# Reshaping a minibinder against the transcriptional activator TipA

The starting design was a 73-residue minibinder with three helices, modeled against the transcriptional activator TipA from Bacillota. All structures and binding outcomes described here were computed, and none was measured in an experiment.

Target sequence: MKMTVKEVATLTGISVRTLHYYHREGILIPSEISENKYRYYNEENLKLLHTILFLRELDFSIQEIKRILADPNYDEINSFKKQRHLLMLKRSRLDKLIALLENKIQGEMTMNFKPFDMKEIEENKMKYKSEVSERWGNSDAYHQSEQKTNHYSPEVWEAIHNEAEAIYAGFVNNMNKNAADLTVQDLVAQWQGHITKYYYECTKEILAGLGLMYSCDERFKTNIDEHAPGLAQFMSDAIAIYTSK

Starting design: MKFFNLKNKEGRSFLKRHIMIIAVLAWFESGKDDLDDFQDLLDKLMEIAKKSDDFEEVLEKVNSEIDDFLEES

The predicted pose of the binder on its target:
């Protein structure tokens, strides 16, 4: 089976412009492109497009969709179950908003802001994205970091050291501030970026694990507190705030 | 590089920071949720670090110990 972009647009209700965009972004690549640059889509393309449309309905970005679909351990049935759950949460929210409007139409004066709260939906989207990242990390985090670090020259190791020391100095210079201060939180983001740059994608879960160890493990505390007494606990407090958002 | 010299305090501090980061990454990769398992790993890695002043030898043995830890899961 082989369909033109126009035929796919007619079948699905999706514009030709959107299908070109998905091709440009690399999430839906036509099975064939003729010499006249006509795009042709096969059954596998349509199956993939169907999945993309569900994820778009859940307000995942194109980059998030690419990450989800690129996971080599992607479990299609488990993903469908999570997508179904998210859709059920969105339906429940819409039902509550409709009920609010119905009450207002019938003259009820009570104001209820709870149905506008997106917290539960956003938490479940983050859990879904985190579970995908965790499966990658669980199979690969140390080994990917080992592959990178085994090839580092002495110059790269020196850069790692100097960057880490600069970030520690930043924390030391701001220890008199509240851990929630925007300057302190930016330093946490820099520390997260440092680990991502040189080791492995430092998710909020990995960062939270480090932050826990800074407060709970004497070896971590002693190493960090060589820079200033109480630095490890201050960093732990700042990380806990950063990762809770 | 001075911090590759493990008789140097700066080099020891750097080594420990590196070991602690990769240990957390190993714990995350393992999927284990028992803090005692993590503490046992750290104990082993820190003992390896104490036994040698050769940065490359320590890293090789640390990486080998982490590989063993991950295969136990």

The binder's first helix formed most of the interface, running from the target's Trp157 and His161, past Tyr199, to the segment from Ser139 to His143. Its second helix lay against the target's Arg219 and Phe220, and its third against Tyr142. Throughout, residues numbered up to 73 are the binder's, and those with higher numbers are the target's.

## 1. Phe14 to Tyr, Glu29 to Asn, Asn63 to Ser

Phe14 rested on the target's Trp157 and His161. Glu29 hydrogen-bonded to the backbone of Ala141, Tyr142 and His143, and Asn63 to Tyr142. Modeling suggested that, upon these substitutions, the binder lost a great deal of affinity, so the starting design remained the running best.

Tyr14 kept the same partners and Ser63 bonded to Glu146, but Asn29 only grazed the target, and the binder shifted. Asparagine was probably too short to reach the backbone, although the three effects could not be separated.

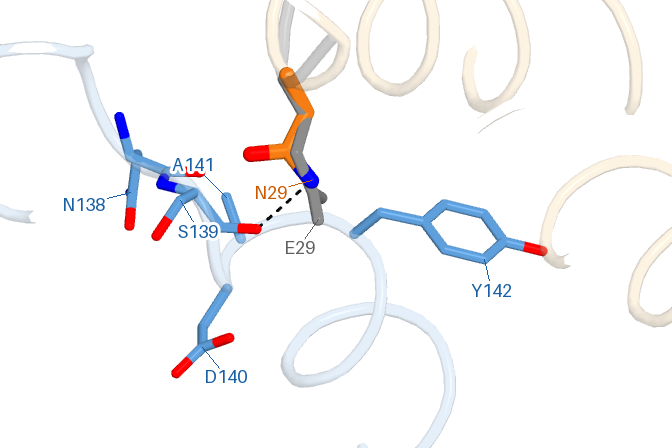
Glu29 to Asn near target residues Asn138 to Tyr142, with the old binder laid onto the new pose, the old side chain gray, the new one orange and the target's residues blue. Dashes in these pictures mark polar contacts in a single prediction; the text follows the consensus of the predictions, so the two can differ.

## 2. Phe3 to Gly

Phe3, in the binder's opening loop, lay against the target's Trp157, Glu158 and His161. Set against the running best, the glycine variant was predicted to bind about equally well, and it was not kept.

Gly3 scarcely reached Trp157, while neighboring Phe4 picked up His161. The ring at position 3 seemed dispensable, perhaps because Phe4 covered part of the same surface.

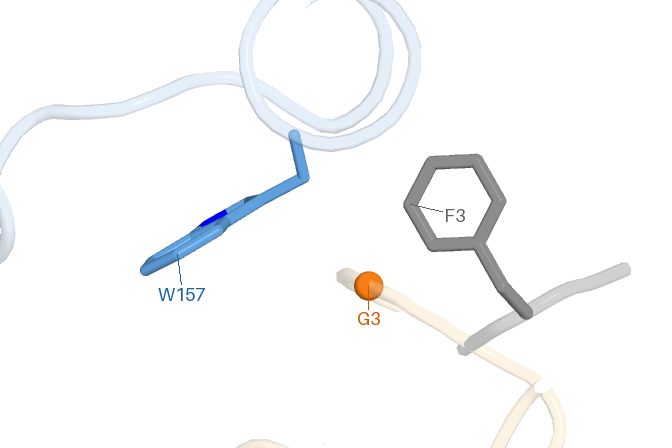
Phe3 to Gly beside the target's Trp157, with the old binder laid onto the new pose.

## 3. Phe28 to Leu, Gly31 to Lys, Leu35 to Gln

Phe28 sat on the target's Ile206, Gly31 had no lasting contact, and Leu35 brushed Met213. In this candidate, predicted recognition of the target was poorer, and the substitutions were dropped.

Leu28 still met Ile206, Lys31 skimmed Ser139, and Gln35 had no stable partner. These small contact changes did not explain the loss.

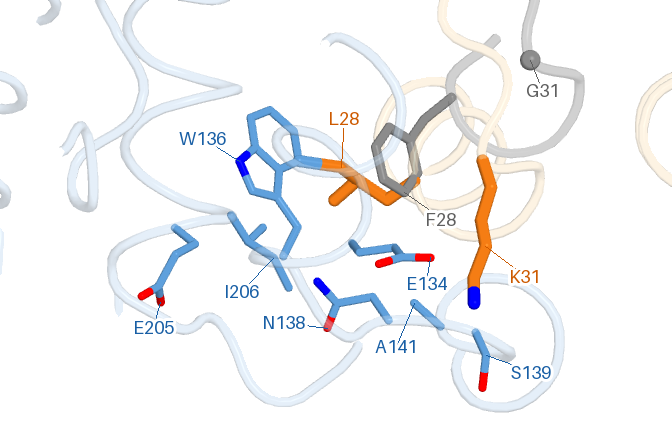
Phe28 to Leu and Gly31 to Lys, with target residues including Ser139, Glu205 and Ile206.

## 4. Phe3 to Gln, Phe4 to Tyr, Glu29 to Asn

The two phenylalanines covered the target's Trp157 and its neighbors, while Glu29 held the backbone around Tyr142. Modeling suggested that these substitutions cost the binder affinity, leaving the running best unchanged.

Gln3 touched only His161 and Tyr4 only Trp157. Asn29 again made none of the glutamate's hydrogen bonds. Its presence in two losing candidates made it the leading suspect, though neither tested it alone.

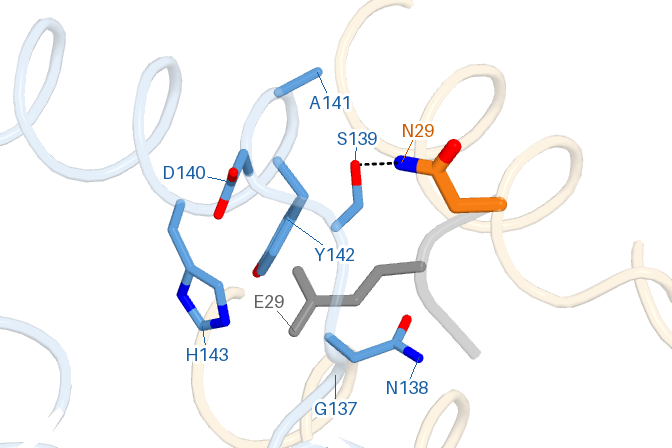
Glu29 to Asn beside target residues Gly137 to His143.

## 5. Glu29 to Leu, Gln39 to Trp, Asn63 to Phe

All three original residues made hydrogen bonds to the target: Glu29 around Tyr142, Gln39 to Asp217 and Arg219, and Asn63 to Tyr142 itself. Compared with the running best, the variant was expected to bind far more weakly, and it was set aside.

The binder shifted, with Leu29 against Tyr142, Trp39 against Met213 and Asp217, and Phe63 against Tyr142 and Glu146. Hydrophobic bulk apparently could not replace the lost side-chain hydrogen bonds.

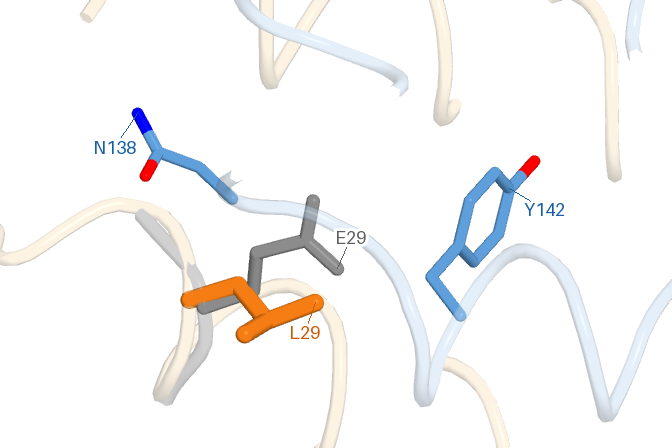
Glu29 to Leu near the target's Asn138 and Tyr142, with the old binder laid onto the new pose.

## 6. Leu25 to Ala

Leu25, on the first helix, sat among the target's Ala141, Tyr142, Tyr199, Tyr200 and Ile206. In the alanine variant, predicted recognition of the target was better, and this candidate became the running best.

Ala25 kept Ala141, Tyr142 and Tyr200. One turn away, Ile21 gained contact with Ile195 and Tyr200, including a backbone hydrogen bond to the latter. The smaller side chain probably let the helix settle into a crowded site. Similar Ile21 contacts had appeared in candidates 1, 4 and 5, but there they came with the loss of Glu29.

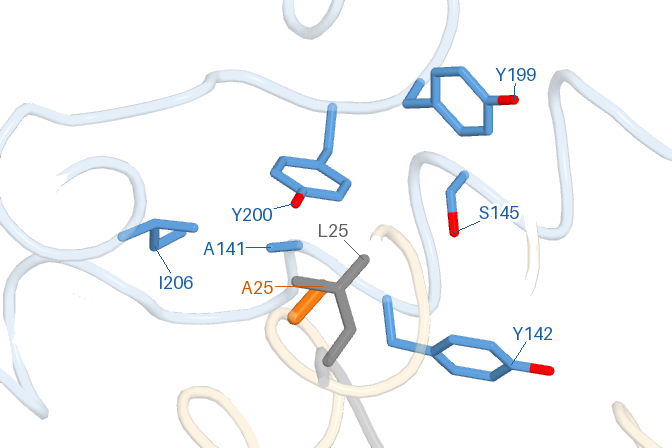
Leu25 to Ala among the target's Ala141, Tyr142, Ser145, Tyr199, Tyr200 and Ile206.

## 7. Phe3 to His, Glu10 to Asn, His18 to Lys

Phe3 now lay on the target's Trp157 and Glu158, and Glu10 grazed His161. His18 nestled against Trp157 and Tyr199, hydrogen-bonding to the tyrosine. Modeling suggested that, upon these substitutions, affinity fell sharply, and none was adopted.

His3 bonded to His161, Asn10 had no steady partner, and Lys18 kept only Trp157. Ile22 also lost Tyr199. A plausible cause was the exchange of a compact, hydrogen-bonding ring at position 18 for a flexible, charged chain in aromatic surroundings.

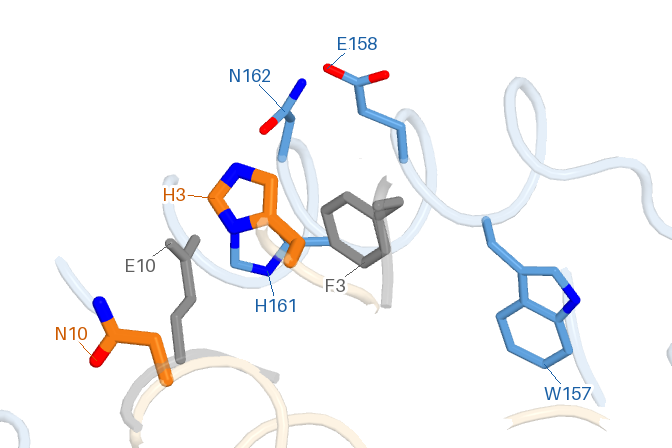
Phe3 to His and Glu10 to Asn near the target's Trp157, Glu158, His161 and Asn162.

## 8. Asn63 to Gly

Asn63, on the third helix, hydrogen-bonded to the target's Tyr142. The variant and the running best were predicted to bind about the same, so asparagine stayed.

Gly63 made only faint contact with Tyr142, while Trp27 gained Met213. The hydrogen bond appeared to contribute little, or its loss was offset.

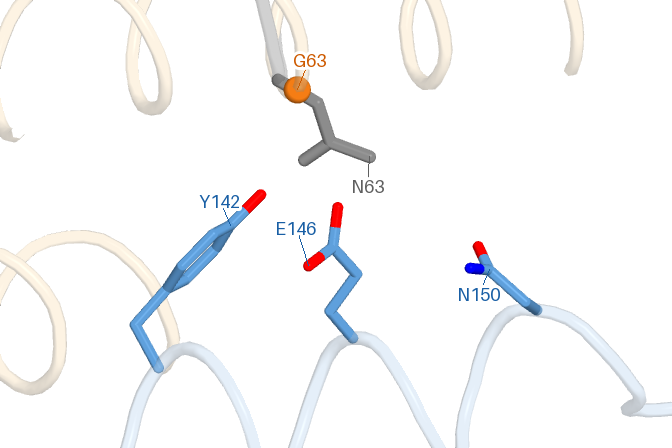
Asn63 to Gly near the target's Tyr142, Glu146 and Asn150.

## 9. Phe3 to His, Met20 to Leu, Asp36 to Lys

Phe3 touched the target's Trp157 and Glu158, Met20 lay across Arg219, Phe220 and Asn223, and Asp36 had no regular contact. In this candidate, computed recognition of the target improved, and all three substitutions entered the running best.

Neither His3 nor Lys36 engaged the target steadily. Leu20, however, sat among Leu210, Met213, Tyr214 and Phe220, a hydrophobic cluster well suited to a branched, nonpolar side chain. That fit offered a likely explanation, though it was not tested separately.

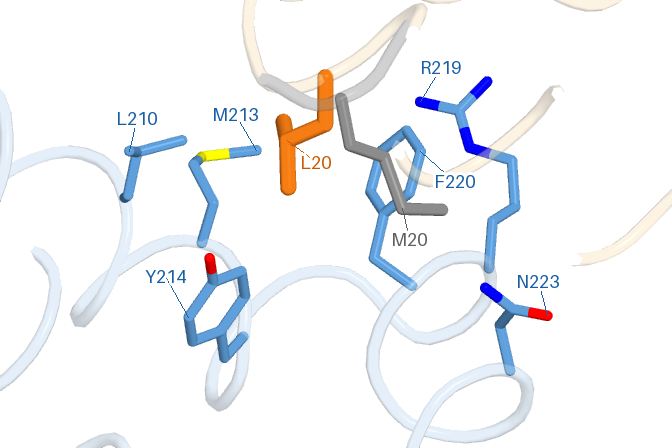
Met20 to Leu with the target's Leu210, Met213, Tyr214, Arg219, Phe220 and Asn223.

## 10. Phe4 to Ile, Met46 to Gln, Phe55 to Tyr

In the new running best, Phe4 and Phe55 both leaned on the target's Trp157, with Phe4 also reaching His161. Met46 covered Arg219 and Phe220. Modeling suggested that the binder lost affinity with these substitutions, and they were discarded.

Ile4 and Tyr55 lost steady contact, and Gln46 kept only Arg219. Leu59 also came away from Trp157. Thinner hydrophobic cover over the target's aromatic rings probably accounted for the decline.

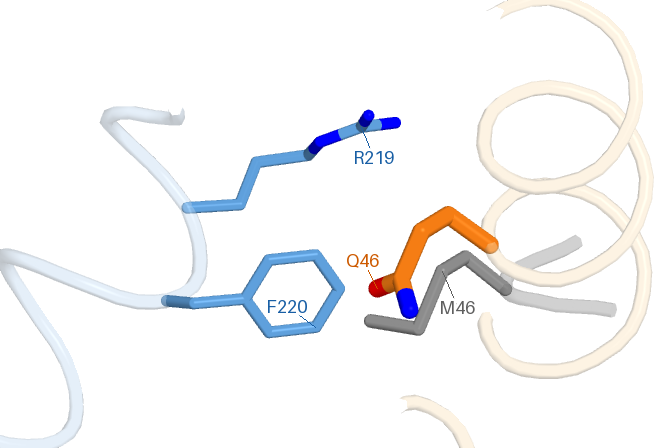
Met46 to Gln beside the target's Arg219 and Phe220.

## 11. Phe14 to Met, Lys16 to Met, Leu35 to Phe

Phe14 contacted the target's Trp157, Ile160 and His161, Lys16 met Asn223, and Leu35 met Glu123. Against the running best, the variant showed about the same predicted binding and was not taken forward.

Met14 gave up Ile160, Met16 added Arg219 and Phe220, and Phe35 stayed on Glu123. Ser13 lost its backbone hydrogen bond to Asn223. The gains and losses may have canceled.

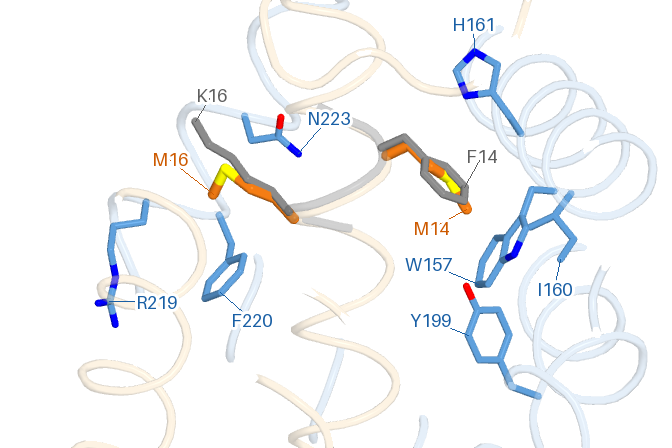
Phe14 to Met and Lys16 to Met, with target residues including Trp157, Ile160, His161, Arg219, Phe220 and Asn223.

## 12. Lys2 to Ile, Leu35 to Asn, Asp67 to Val

Lys2 brushed the target's Pro154, Leu35 rested on Glu123, and Asp67 sat near the similarly charged Glu146. In this candidate, predicted recognition was intact but no better, so the running best stood.

The pose moved, Ile2 grazed His161, and neither Asn35 nor Val67 held a contact. Removing the like-charge pairing brought no net benefit in this combination, suggesting that these positions were peripheral.

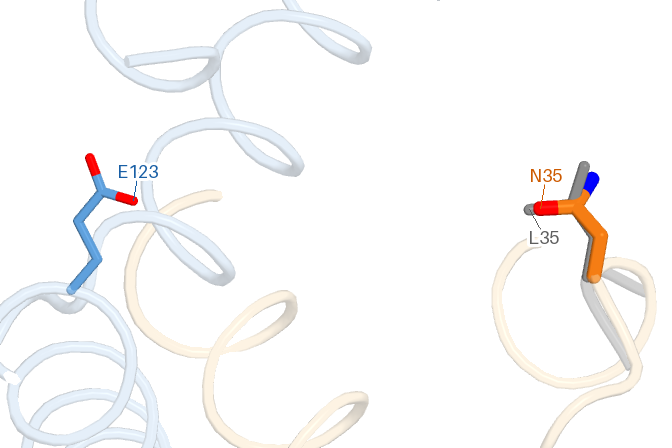
Leu35 to Asn near the target's Glu123.

## 13. Ile22 to Glu, Phe38 to Leu, Leu59 to Arg

Ile22 lay against the target's Tyr142 and Tyr199, Phe38 against Met213, and Leu59 against Trp157. Relative to the running best, the variant was predicted to bind more tightly, and it took that place with all three substitutions.

Each new side chain preserved those contacts. Glu22 added a hydrogen bond to Ser145, Arg59 added one to Asn150, and Val24 gained Gly209. Glutamate and arginine can lie along aromatic rings while their tips reach polar groups, which may explain the combined gain.

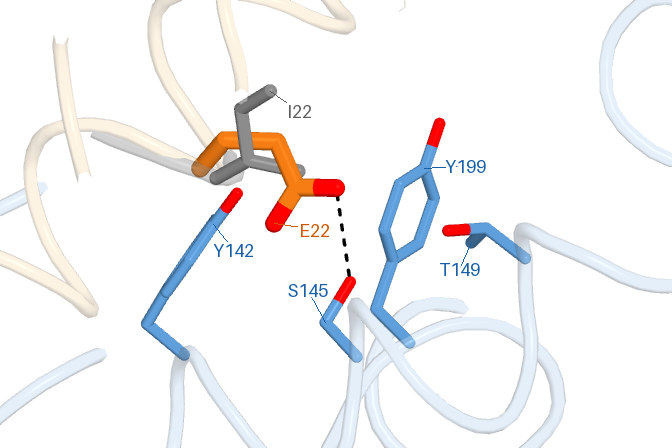
Ile22 to Glu among the target's Tyr142, Ser145, Thr149 and Tyr199.

## 14. Met1 to Phe, Ser13 to Lys, Ala26 to Val

Met1 touched the target's Pro154, Ser13 hydrogen-bonded to Asn223, and Ala26 sat against Tyr142. Modeling suggested that, upon these substitutions, the binder lost affinity, so they were not retained.

Phe1 spread onto Trp157, Glu158 and His161, and Val26 stayed on Tyr142. Lys13 formed a salt bridge with Glu165 and a hydrogen bond with His227, but gave up serine's side-chain bond to Asn223. Elsewhere, Lys9 lost Glu226. With so much gained, the contacts did not clearly explain the result, though the larger side chains may have strained the fit.

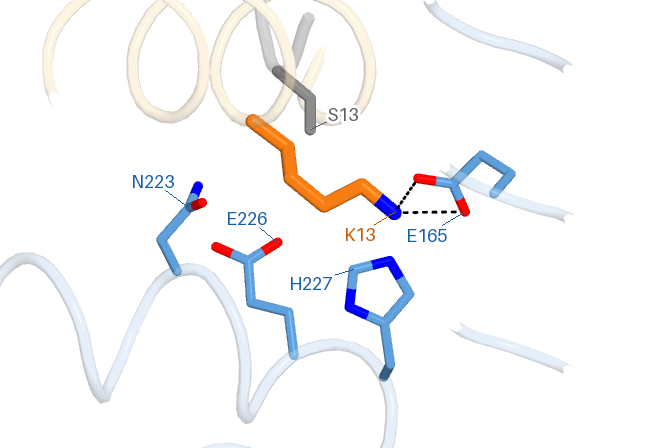
Ser13 to Lys with the target's Glu165, Asn223, Glu226 and His227.

## 15. Phe4 to Leu, Glu10 to Gln, Glu29 to Gln

Phe4 covered the target's Trp157, Glu158 and His161, and Glu10 hydrogen-bonded to His161. Glu29 bonded to the backbone of Tyr142 and His143, as well as the histidine's side chain. In this candidate, modeled recognition was essentially unchanged, and the running best was kept.

Leu4 retained Trp157, while Gln10 only skimmed His161. Gln29 preserved both bonds to the backbone, unlike asparagine or leucine earlier. Reach and a hydrogen-bond acceptor therefore seemed to matter more there than charge. Lys9 lost its salt bridge to Glu226 without evident net cost.

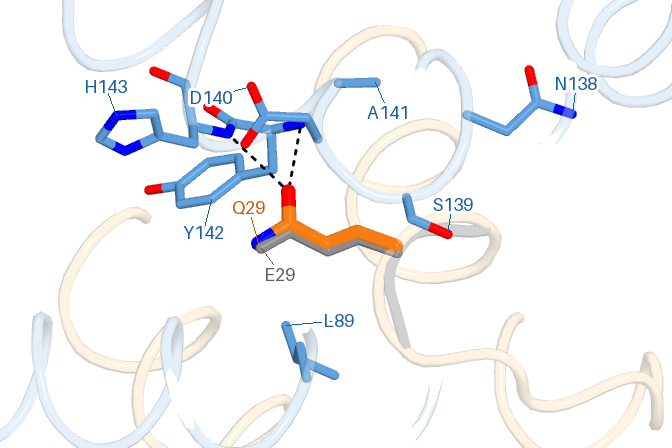
Glu29 to Gln near the target's Leu89 and Asn138 to His143, with the old binder laid onto the new pose.

## The best design

Candidate 13 was the best overall, with a confidently modeled interface and far better predicted binding than the start. It carried Phe3 to His, Met20 to Leu, Ile22 to Glu, Leu25 to Ala, Asp36 to Lys, Phe38 to Leu and Leu59 to Arg.

Final sequence: MKHFNLKNKEGRSFLKRHILIEAVAAWFESGKDDLKDLQDLLDKLMEIAKKSDDFEEVREKVNSEIDDFLEES

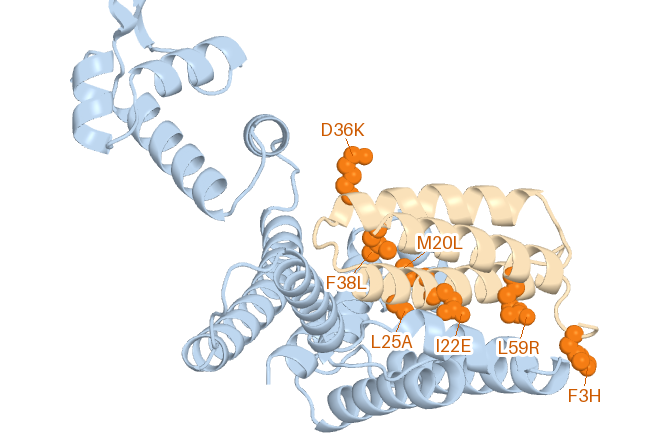
The whole final complex, with the target pale blue, the binder pale orange and the side chains that differ from the start as orange spheres.

## What TipA wants from a binder

The predictions favored a closely fitted first helix. The clearest evidence was at binder position 25, where alanine alone improved on leucine beside the target's Tyr142 and Tyr200. Grouped substitutions pointed, less certainly, to leucine at 20 for the hydrophobic cluster around Phe220, histidine at 18 for Tyr199, and glutamate or glutamine at 29 for the backbone of Tyr142 and His143. Arg17, paired with the target's Glu165, and Ile21 also carried the interface but were never varied.

Around this core, the models favored hydrophobic residues at 4, 46 and 55 to cover the target's Trp157 and Phe220. They also favored a combination with glutamate at 22 and arginine at 59, which added hydrogen bonds while preserving packing. Positions 3 and 63 each tolerated glycine.

The predictions argued against a short or nonpolar residue at 29, and against combinations that put lysine at 18, uncovered the target's aromatic rings, or enlarged positions 1, 13 and 26 together. Extra contacts alone did not ensure stronger predicted binding.